# Ranking nanobody variants against a MerR family regulator

The target is a MerR family transcriptional regulator from Actinomycetes.

Target sequence: MTERGEELGVYAISVVAQLVGTGQQNIRLYERKGLLTPDRTAGGTRQYSNADLAVLQRIGELLEEGLNLAGVAKVLELEAVNARLQGELSRLRSRRT

Starting nanobody sequence: QVQLQESGGGLVQPGGSLRLSCAASGFTFSTRFMYWVRQAPEKGLEWVSTIKSKNGSTYYKDSVKGRFTVSRDNAKNTLYLQMNSLKPEDAAQYYCARIGYGPILNGYRGQGTQVTVSS

A model of the two together, with the target as the first chain:
Amino acid sequence: MTERGEELGVYAISVVAQLVGTGQQNIRLYERKGLLTPDRTAGGTRQYSNADLAVLQRIGELLEEGLNLAGVAKVLELEAVNARLQGELSRLRSRRT
Amino acid sequence: QVQLQESGGGLVQPGGSLRLSCAASGFTFSTRFMYWVRQAPEKGLEWVSTIKSKNGSTYYKDSVKGRFTVSRDNAKNTLYLQMNSLKPEDAAQYYCARIGYGPILNGYRGQGTQVTVSS
């Protein structure tokens, strides 16, 4: 089993599909729609990071909520912006003793 | 704010059974996929099982298929893992988990509950 850092590709598509509960063809569709960009080996084989797994899980949840892929893309964008802004706000509010 | 609390672990003989529970709060449990992961001493986290939110589809690591059953009660915000035919290699700290942004296995999880299998 190959283990790498959180942003490195460490999983094959079949493992990712099983772990996140999403079919392999759906994962390829999401890539084609620009929702994630996994790394590739020199031979062109996709490798998925832990961050890619988080995105894939969120896509699955949003689809179950009834969004189409365009809606999913918008929500993912907004959630990423919100997380960034919340992080910045937290840093600005930090206090030193 | 997100809180997950596992319970139901214990000592069992090989071939025995245990039922783990996970109480969730601080988020809308019914819309989130949930996971069981485990960690043996000096080993990394290992995915065990996944359960989807709405349709309830379940997925298992190959080594536990047929022995473990994940389920959820969305009205009680509770996740379960029924573990049958336990083997020594199943001994670990078991965690329920929900993804956060970042590593799926290190997202939101509780303190865990210990499962010990010994003769």

Every structure and outcome here reflects how a prediction model sees the interface, and none comes from a laboratory measurement.

## F33H

What happens to affinity when F33H is introduced into the binder's CDR1? Predicted affinity falls.

In the parent sequence, the best design so far, F33 rests against target helix residues G60, E61 and E64, with a backbone hydrogen bond to E61. With histidine, the binder cannot be placed reliably. The smaller, more polar ring may cover this surface less well.

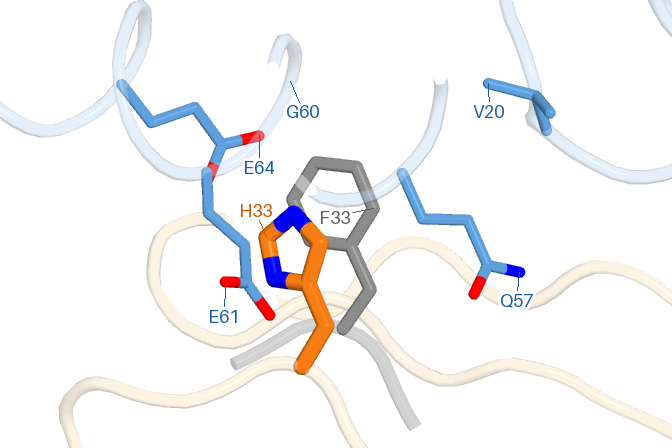
F33H is shown with the old side chain in gray, the new one in orange, and target residues including G60, E61 and E64 in blue. Only one of the repeated predictions is pictured each time, with dashes for its possible hydrogen bonds; the description keeps to bonds found in a majority of the models.

## I99R

Is binding up, down or flat after I99R in CDR3? Down, the model predicts.

Binder I99 lies against target A54 and Q57, whereas the arginine variant has no dependable docked position. A long, charged side chain probably fits this patch poorly, especially with target R58 nearby. The parent keeps I99.

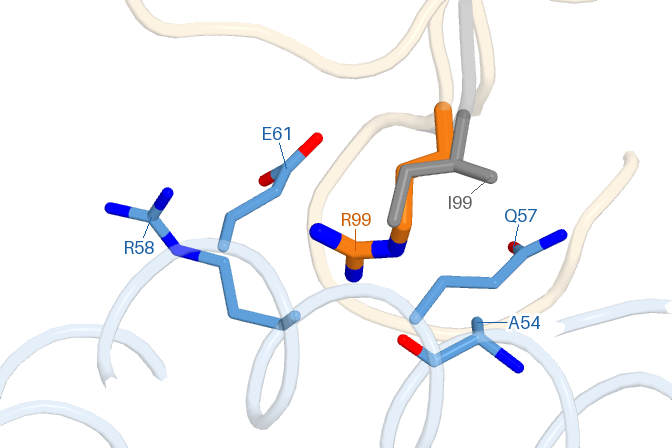
I99R is shown beside target A54, Q57, R58 and E61.

## F33N

What happens when the binder carries F33N? Predicted binding deteriorates sharply.

Asparagine is small and polar, with no broad face to lay over target G60, E61 and E64. Lost packing is a plausible cause, though the modelled complex is too uncertain to show new contacts.

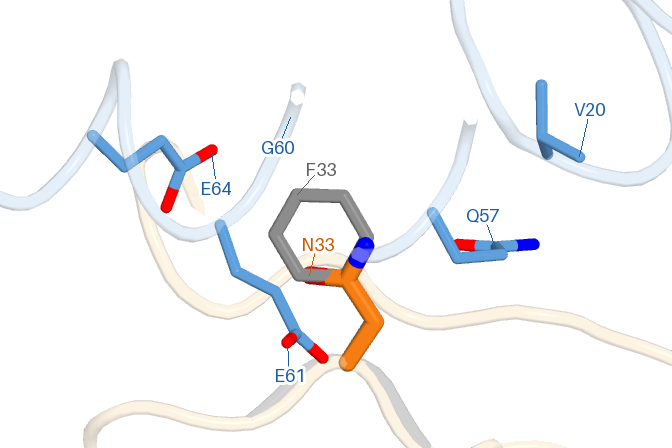
F33N is overlaid on the parent's pose, near target G60, E61 and E64.

## F33K

Is binding preserved in the F33K variant? No, it is predicted to be greatly reduced.

Lysine might seem a natural partner for target E61 and E64, yet no convincing complex emerges. Target G60 has no side chain, and the shallow spot it leaves probably suits a flat ring better than a flexible, charged chain.

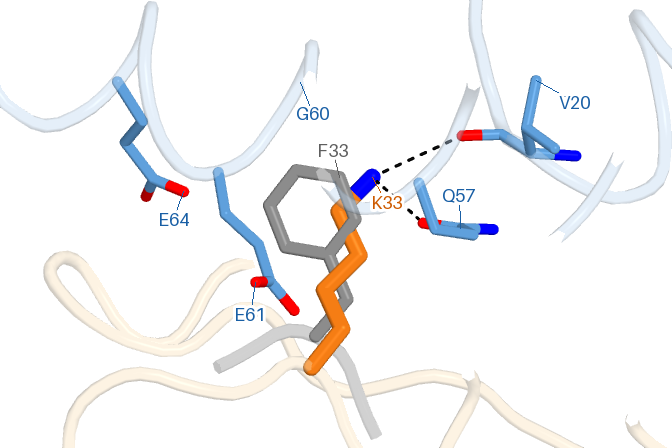
F33K appears with target Q57, G60, E61 and E64.

## I99L

What happens to binding in the I99L variant? It is expected to stay put.

Leucine keeps isoleucine's contacts with target A54 and Q57 and also reaches L53. Either nonpolar shape seems adequate. The added contact brings no clear benefit, so I99 stays.

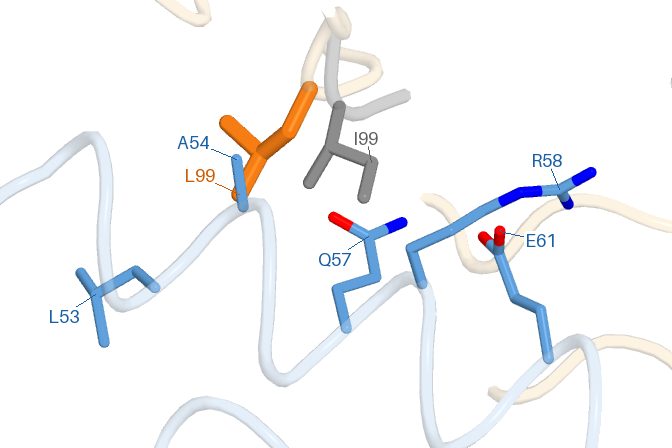
I99L is drawn with target L53, A54 and Q57.

## F33V

What does introducing F33V do to affinity? Computed affinity falls.

Valine is hydrophobic but short, and probably cannot span target G60, E61 and E64 as phenylalanine does. The variant's placement is uncertain, but its ranking suggests that nonpolar character alone is insufficient.

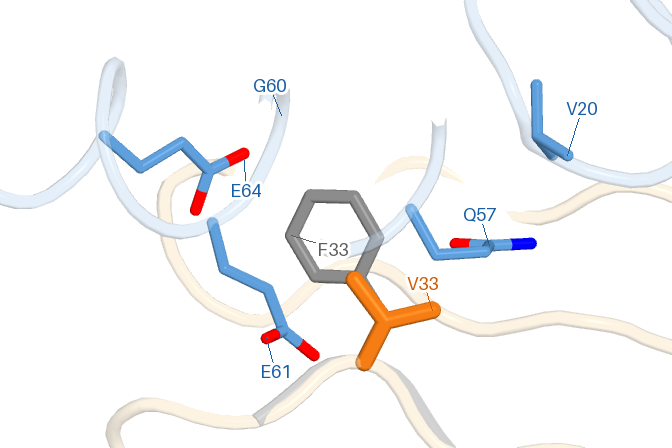
F33V is superimposed on the parent's pose beside target G60, E61 and E64.

## F33L

Up, down or flat: where does binding go after F33L? Down, in the prediction.

Leucine comes closer to phenylalanine's bulk, yet it too yields no trustworthy arrangement. The helix surface around target G60 appears to prefer a large, flat, nonpolar face. F33 remains in the parent.

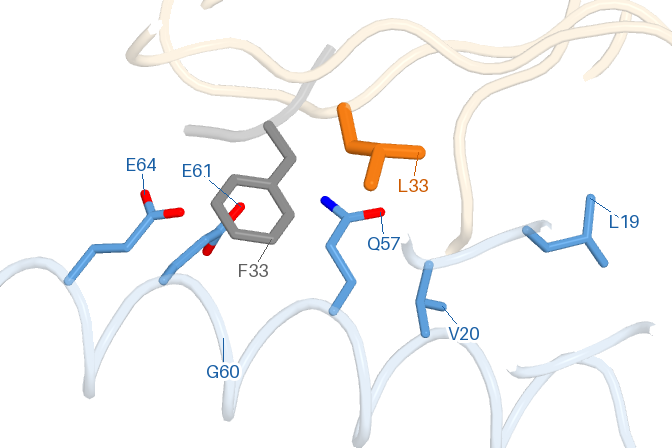
F33L is shown among target residues including V20, G60, E61 and E64.

## N55S

What happens to binding when CDR2 carries N55S? Modelled binding improves greatly.

Binder N55 only grazes target E64, whereas S55 makes both backbone and side-chain hydrogen bonds to it. Elsewhere in the binder, K52 now packs against that glutamate, S53 adds a backbone hydrogen bond to it, and Y59 bonds to the backbone of target G21.

The compact serine may let the loop close around the carboxylate, which can accept hydrogen bonds from several directions. N55S joins the parent sequence.

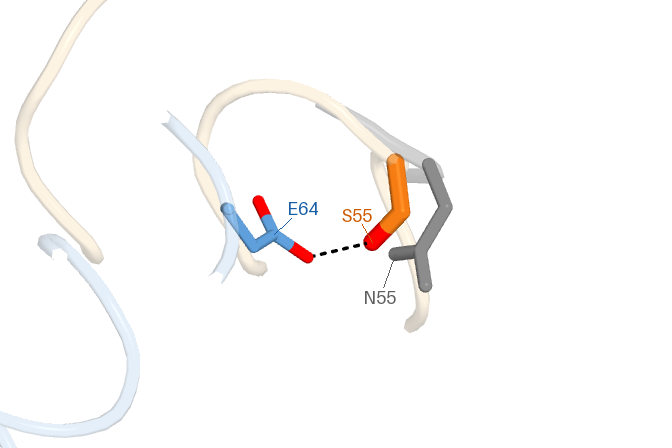
N55S is shown next to target E64.

## K54G

Is binding preserved with K54G in the same loop? No, the model expects it to weaken.

Binder K54 leans on target E64 and makes a backbone hydrogen bond to it. Glycine keeps the bond but loses the packing, and binder S53 loses its hydrogen bonds to that glutamate. Glycine's flexibility may loosen the loop, and K54 is retained.

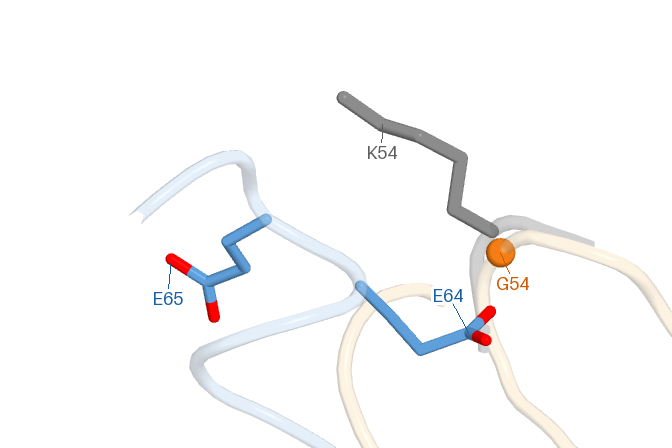
K54G appears beside target E64 and E65.

## R32Y

What happens to binding in the CDR1 variant R32Y? It is predicted to drop steeply.

Binder R32 forms a salt bridge with target E61, despite sitting near the positive target R58. The tyrosine variant cannot be docked with confidence, so contacts do not settle the cause. Its bulky, rigid ring may be hard to accommodate. The parent is unchanged.

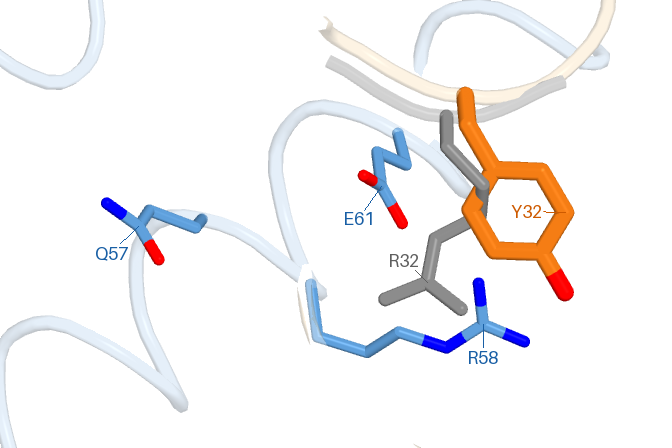
R32Y is drawn with target Q57, R58 and E61.

## I104V

What happens to affinity when I104V is introduced into CDR3? Predicted affinity rises.

Binder I104 only brushes target N50, and valine makes no lasting contact at all. However, the binder shifts, bringing its Y101 against target L53 and A54 and into a hydrogen bond with Q57. The benefit seems indirect, perhaps because a smaller side chain lets the loop settle differently. I104V is carried forward.

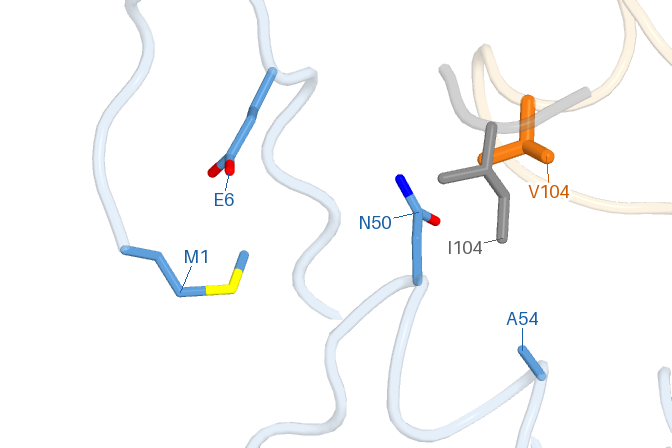
I104V is shown with target M1, E6, N50 and A54.

## N106F

Is binding up, down or flat after N106F in CDR3? Up, by the model's estimate.

Binder N106 has no consistent partner, while phenylalanine reaches target M1 and L19. The binder moves again: its Y35 meets target L19, and its Y60 backbone and D62 hydrogen-bond to target Q18. In exchange, binder Y35 stops packing against target Q57, and binder Y59 and R98 lose hydrogen bonds to target G21 and Q57, respectively.

Covering the nonpolar patch plausibly outweighs these losses. N106F enters the parent sequence.

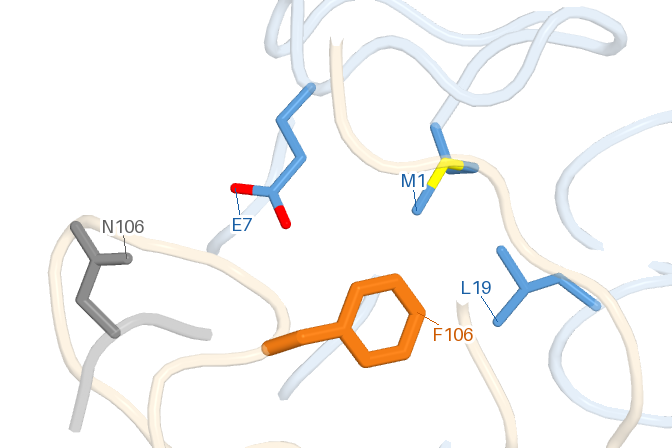
N106F is shown near target M1, E7 and L19, with the previous binder overlaid on the new pose.

## R32L

What happens when the binder carries R32L? Computed binding stays about level.

Leucine trades the salt bridge to target E61 for packing against it and removes the positive charge near target R58. Binder R98 now pairs with target E61, which may compensate. Binder Y35 regains packing with target Q57, binder I99 switches from target Q57 to L53, and binder Y101 loses a hydrogen bond to target E79. With no net gain, R32 stays.

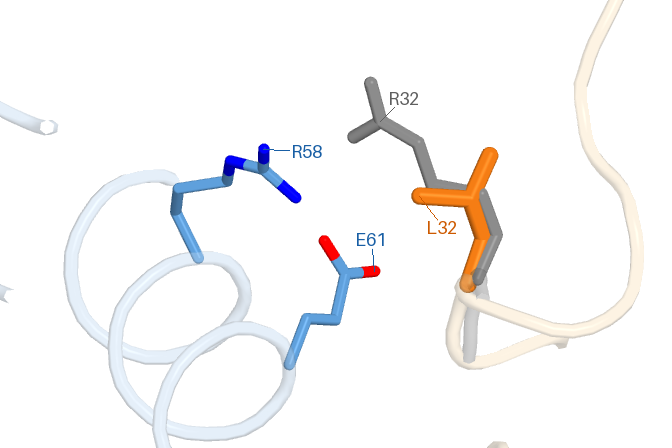
R32L appears with target R58 and E61.

## K54H

Is binding preserved in the K54H variant? Yes, it is essentially preserved in the prediction.

Histidine keeps lysine's packing and backbone hydrogen bond with target E64, and adds packing and a hydrogen bond with target E65. Set beside glycine, this suggests that having a side chain to support the loop matters more than its charge. The parent keeps K54.

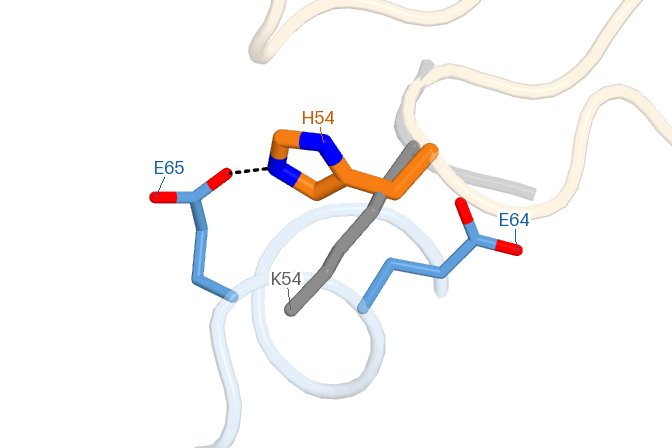
K54H is drawn beside target E64 and E65.

## Y101E

What happens to binding in the CDR3 variant Y101E? The model expects little change.

In the current parent, Y101 touches target A54 and E79 and hydrogen-bonds to the latter. Glutamate holds no stable contact, so those interactions apparently contribute little. The replacement is not kept.

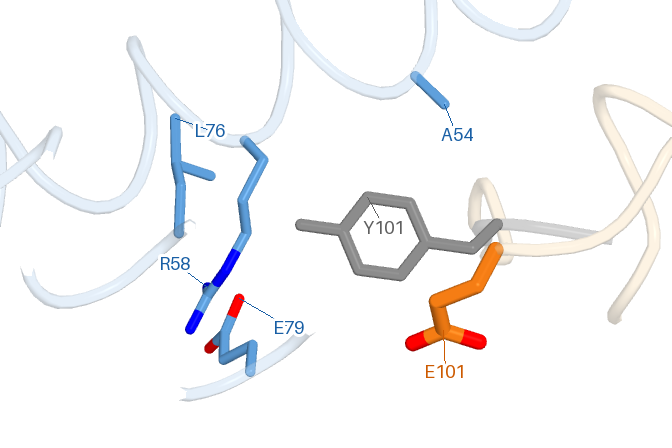
Y101E is shown with target A54, R58, L76 and E79.

## L105P

What does L105P in CDR3 do to affinity? Predicted affinity holds steady.

Binder L105 sits against target N50 and L53. Proline keeps only the first contact, while binder I99 picks up the second, possibly offsetting the loss. The loop seems to tolerate proline's restricted backbone, but L105 stays.

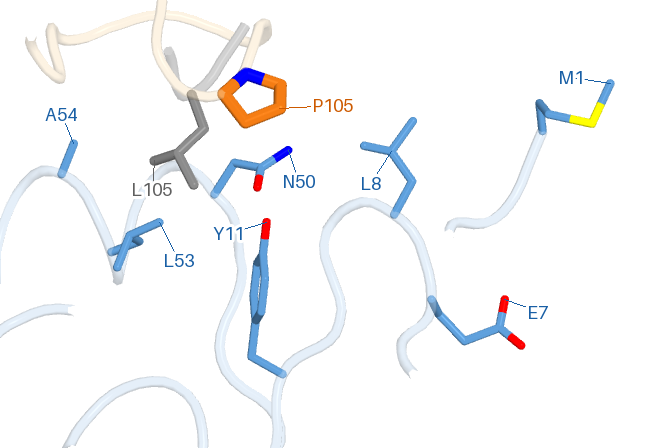
L105P appears among target residues including Y11, N50 and L53.

## Y101N

Up, down or flat: how is binding after Y101N? Flat, as modelled.

Asparagine gives up tyrosine's contacts with target A54 and E79 and only skims target A83. As with glutamate, the ring appears dispensable in this parent, which remains unchanged.

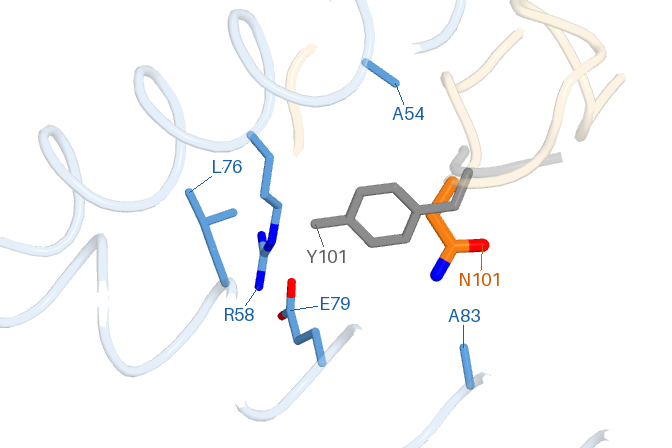
Y101N is drawn with target A54, E79 and A83.

## R32H

What happens when the binder carries R32H? Binding is expected to stay level.

Histidine rests against target E61 in place of arginine's salt bridge, and the like-charge pairing with target R58 disappears. Together with leucine, this suggests the bridge is optional here. Tyrosine's poor showing may reflect its size or the earlier parent in which it is tested. R32 is retained.

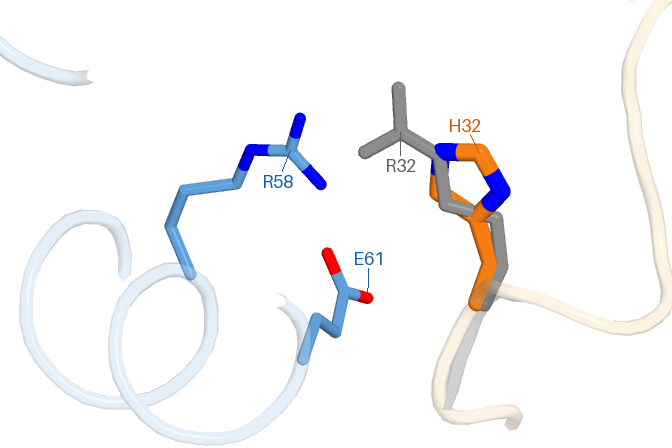
R32H is shown beside target R58 and E61.

## The design with N55S, I104V and N106F

The best design in the series carries these three replacements. It ranks far above the start in predicted binding, and its interface is modelled with confidence.

Final sequence: QVQLQESGGGLVQPGGSLRLSCAASGFTFSTRFMYWVRQAPEKGLEWVSTIKSKSGSTYYKDSVKGRFTVSRDNAKNTLYLQMNSLKPEDAAQYYCARIGYGPVLFGYRGQGTQVTVSS

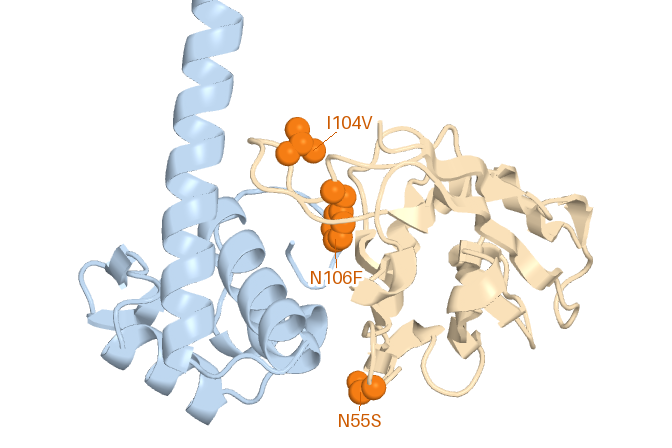
The whole final complex shows the target in pale blue and the binder in pale orange, with the side chains changed by N55S, I104V and N106F as orange spheres.

## What this target wants from a binder

The predictions favor phenylalanine at binder position 33, lying over target G60, E61 and E64. Alongside it, they favor a CDR2 loop that surrounds target E64 with hydrogen bonds, using S53, a small serine at 55, and lysine or histidine at 54.

In CDR3, they favor isoleucine or leucine at 99 against target A54 and Q57, valine over isoleucine at 104, and phenylalanine at 106, which joins binder framework residue W47 on target M1 and L19. Binder T50 and K52 hydrogen-bond to the target backbone at L19 and G21, though no variant tests their importance.

Binder positions 101 and 105 tolerate the replacements tried, and 32 accepts arginine, leucine or histidine. The predictions argue against smaller, polar or charged substitutes at 33, arginine at 99, glycine at 54 and tyrosine at 32.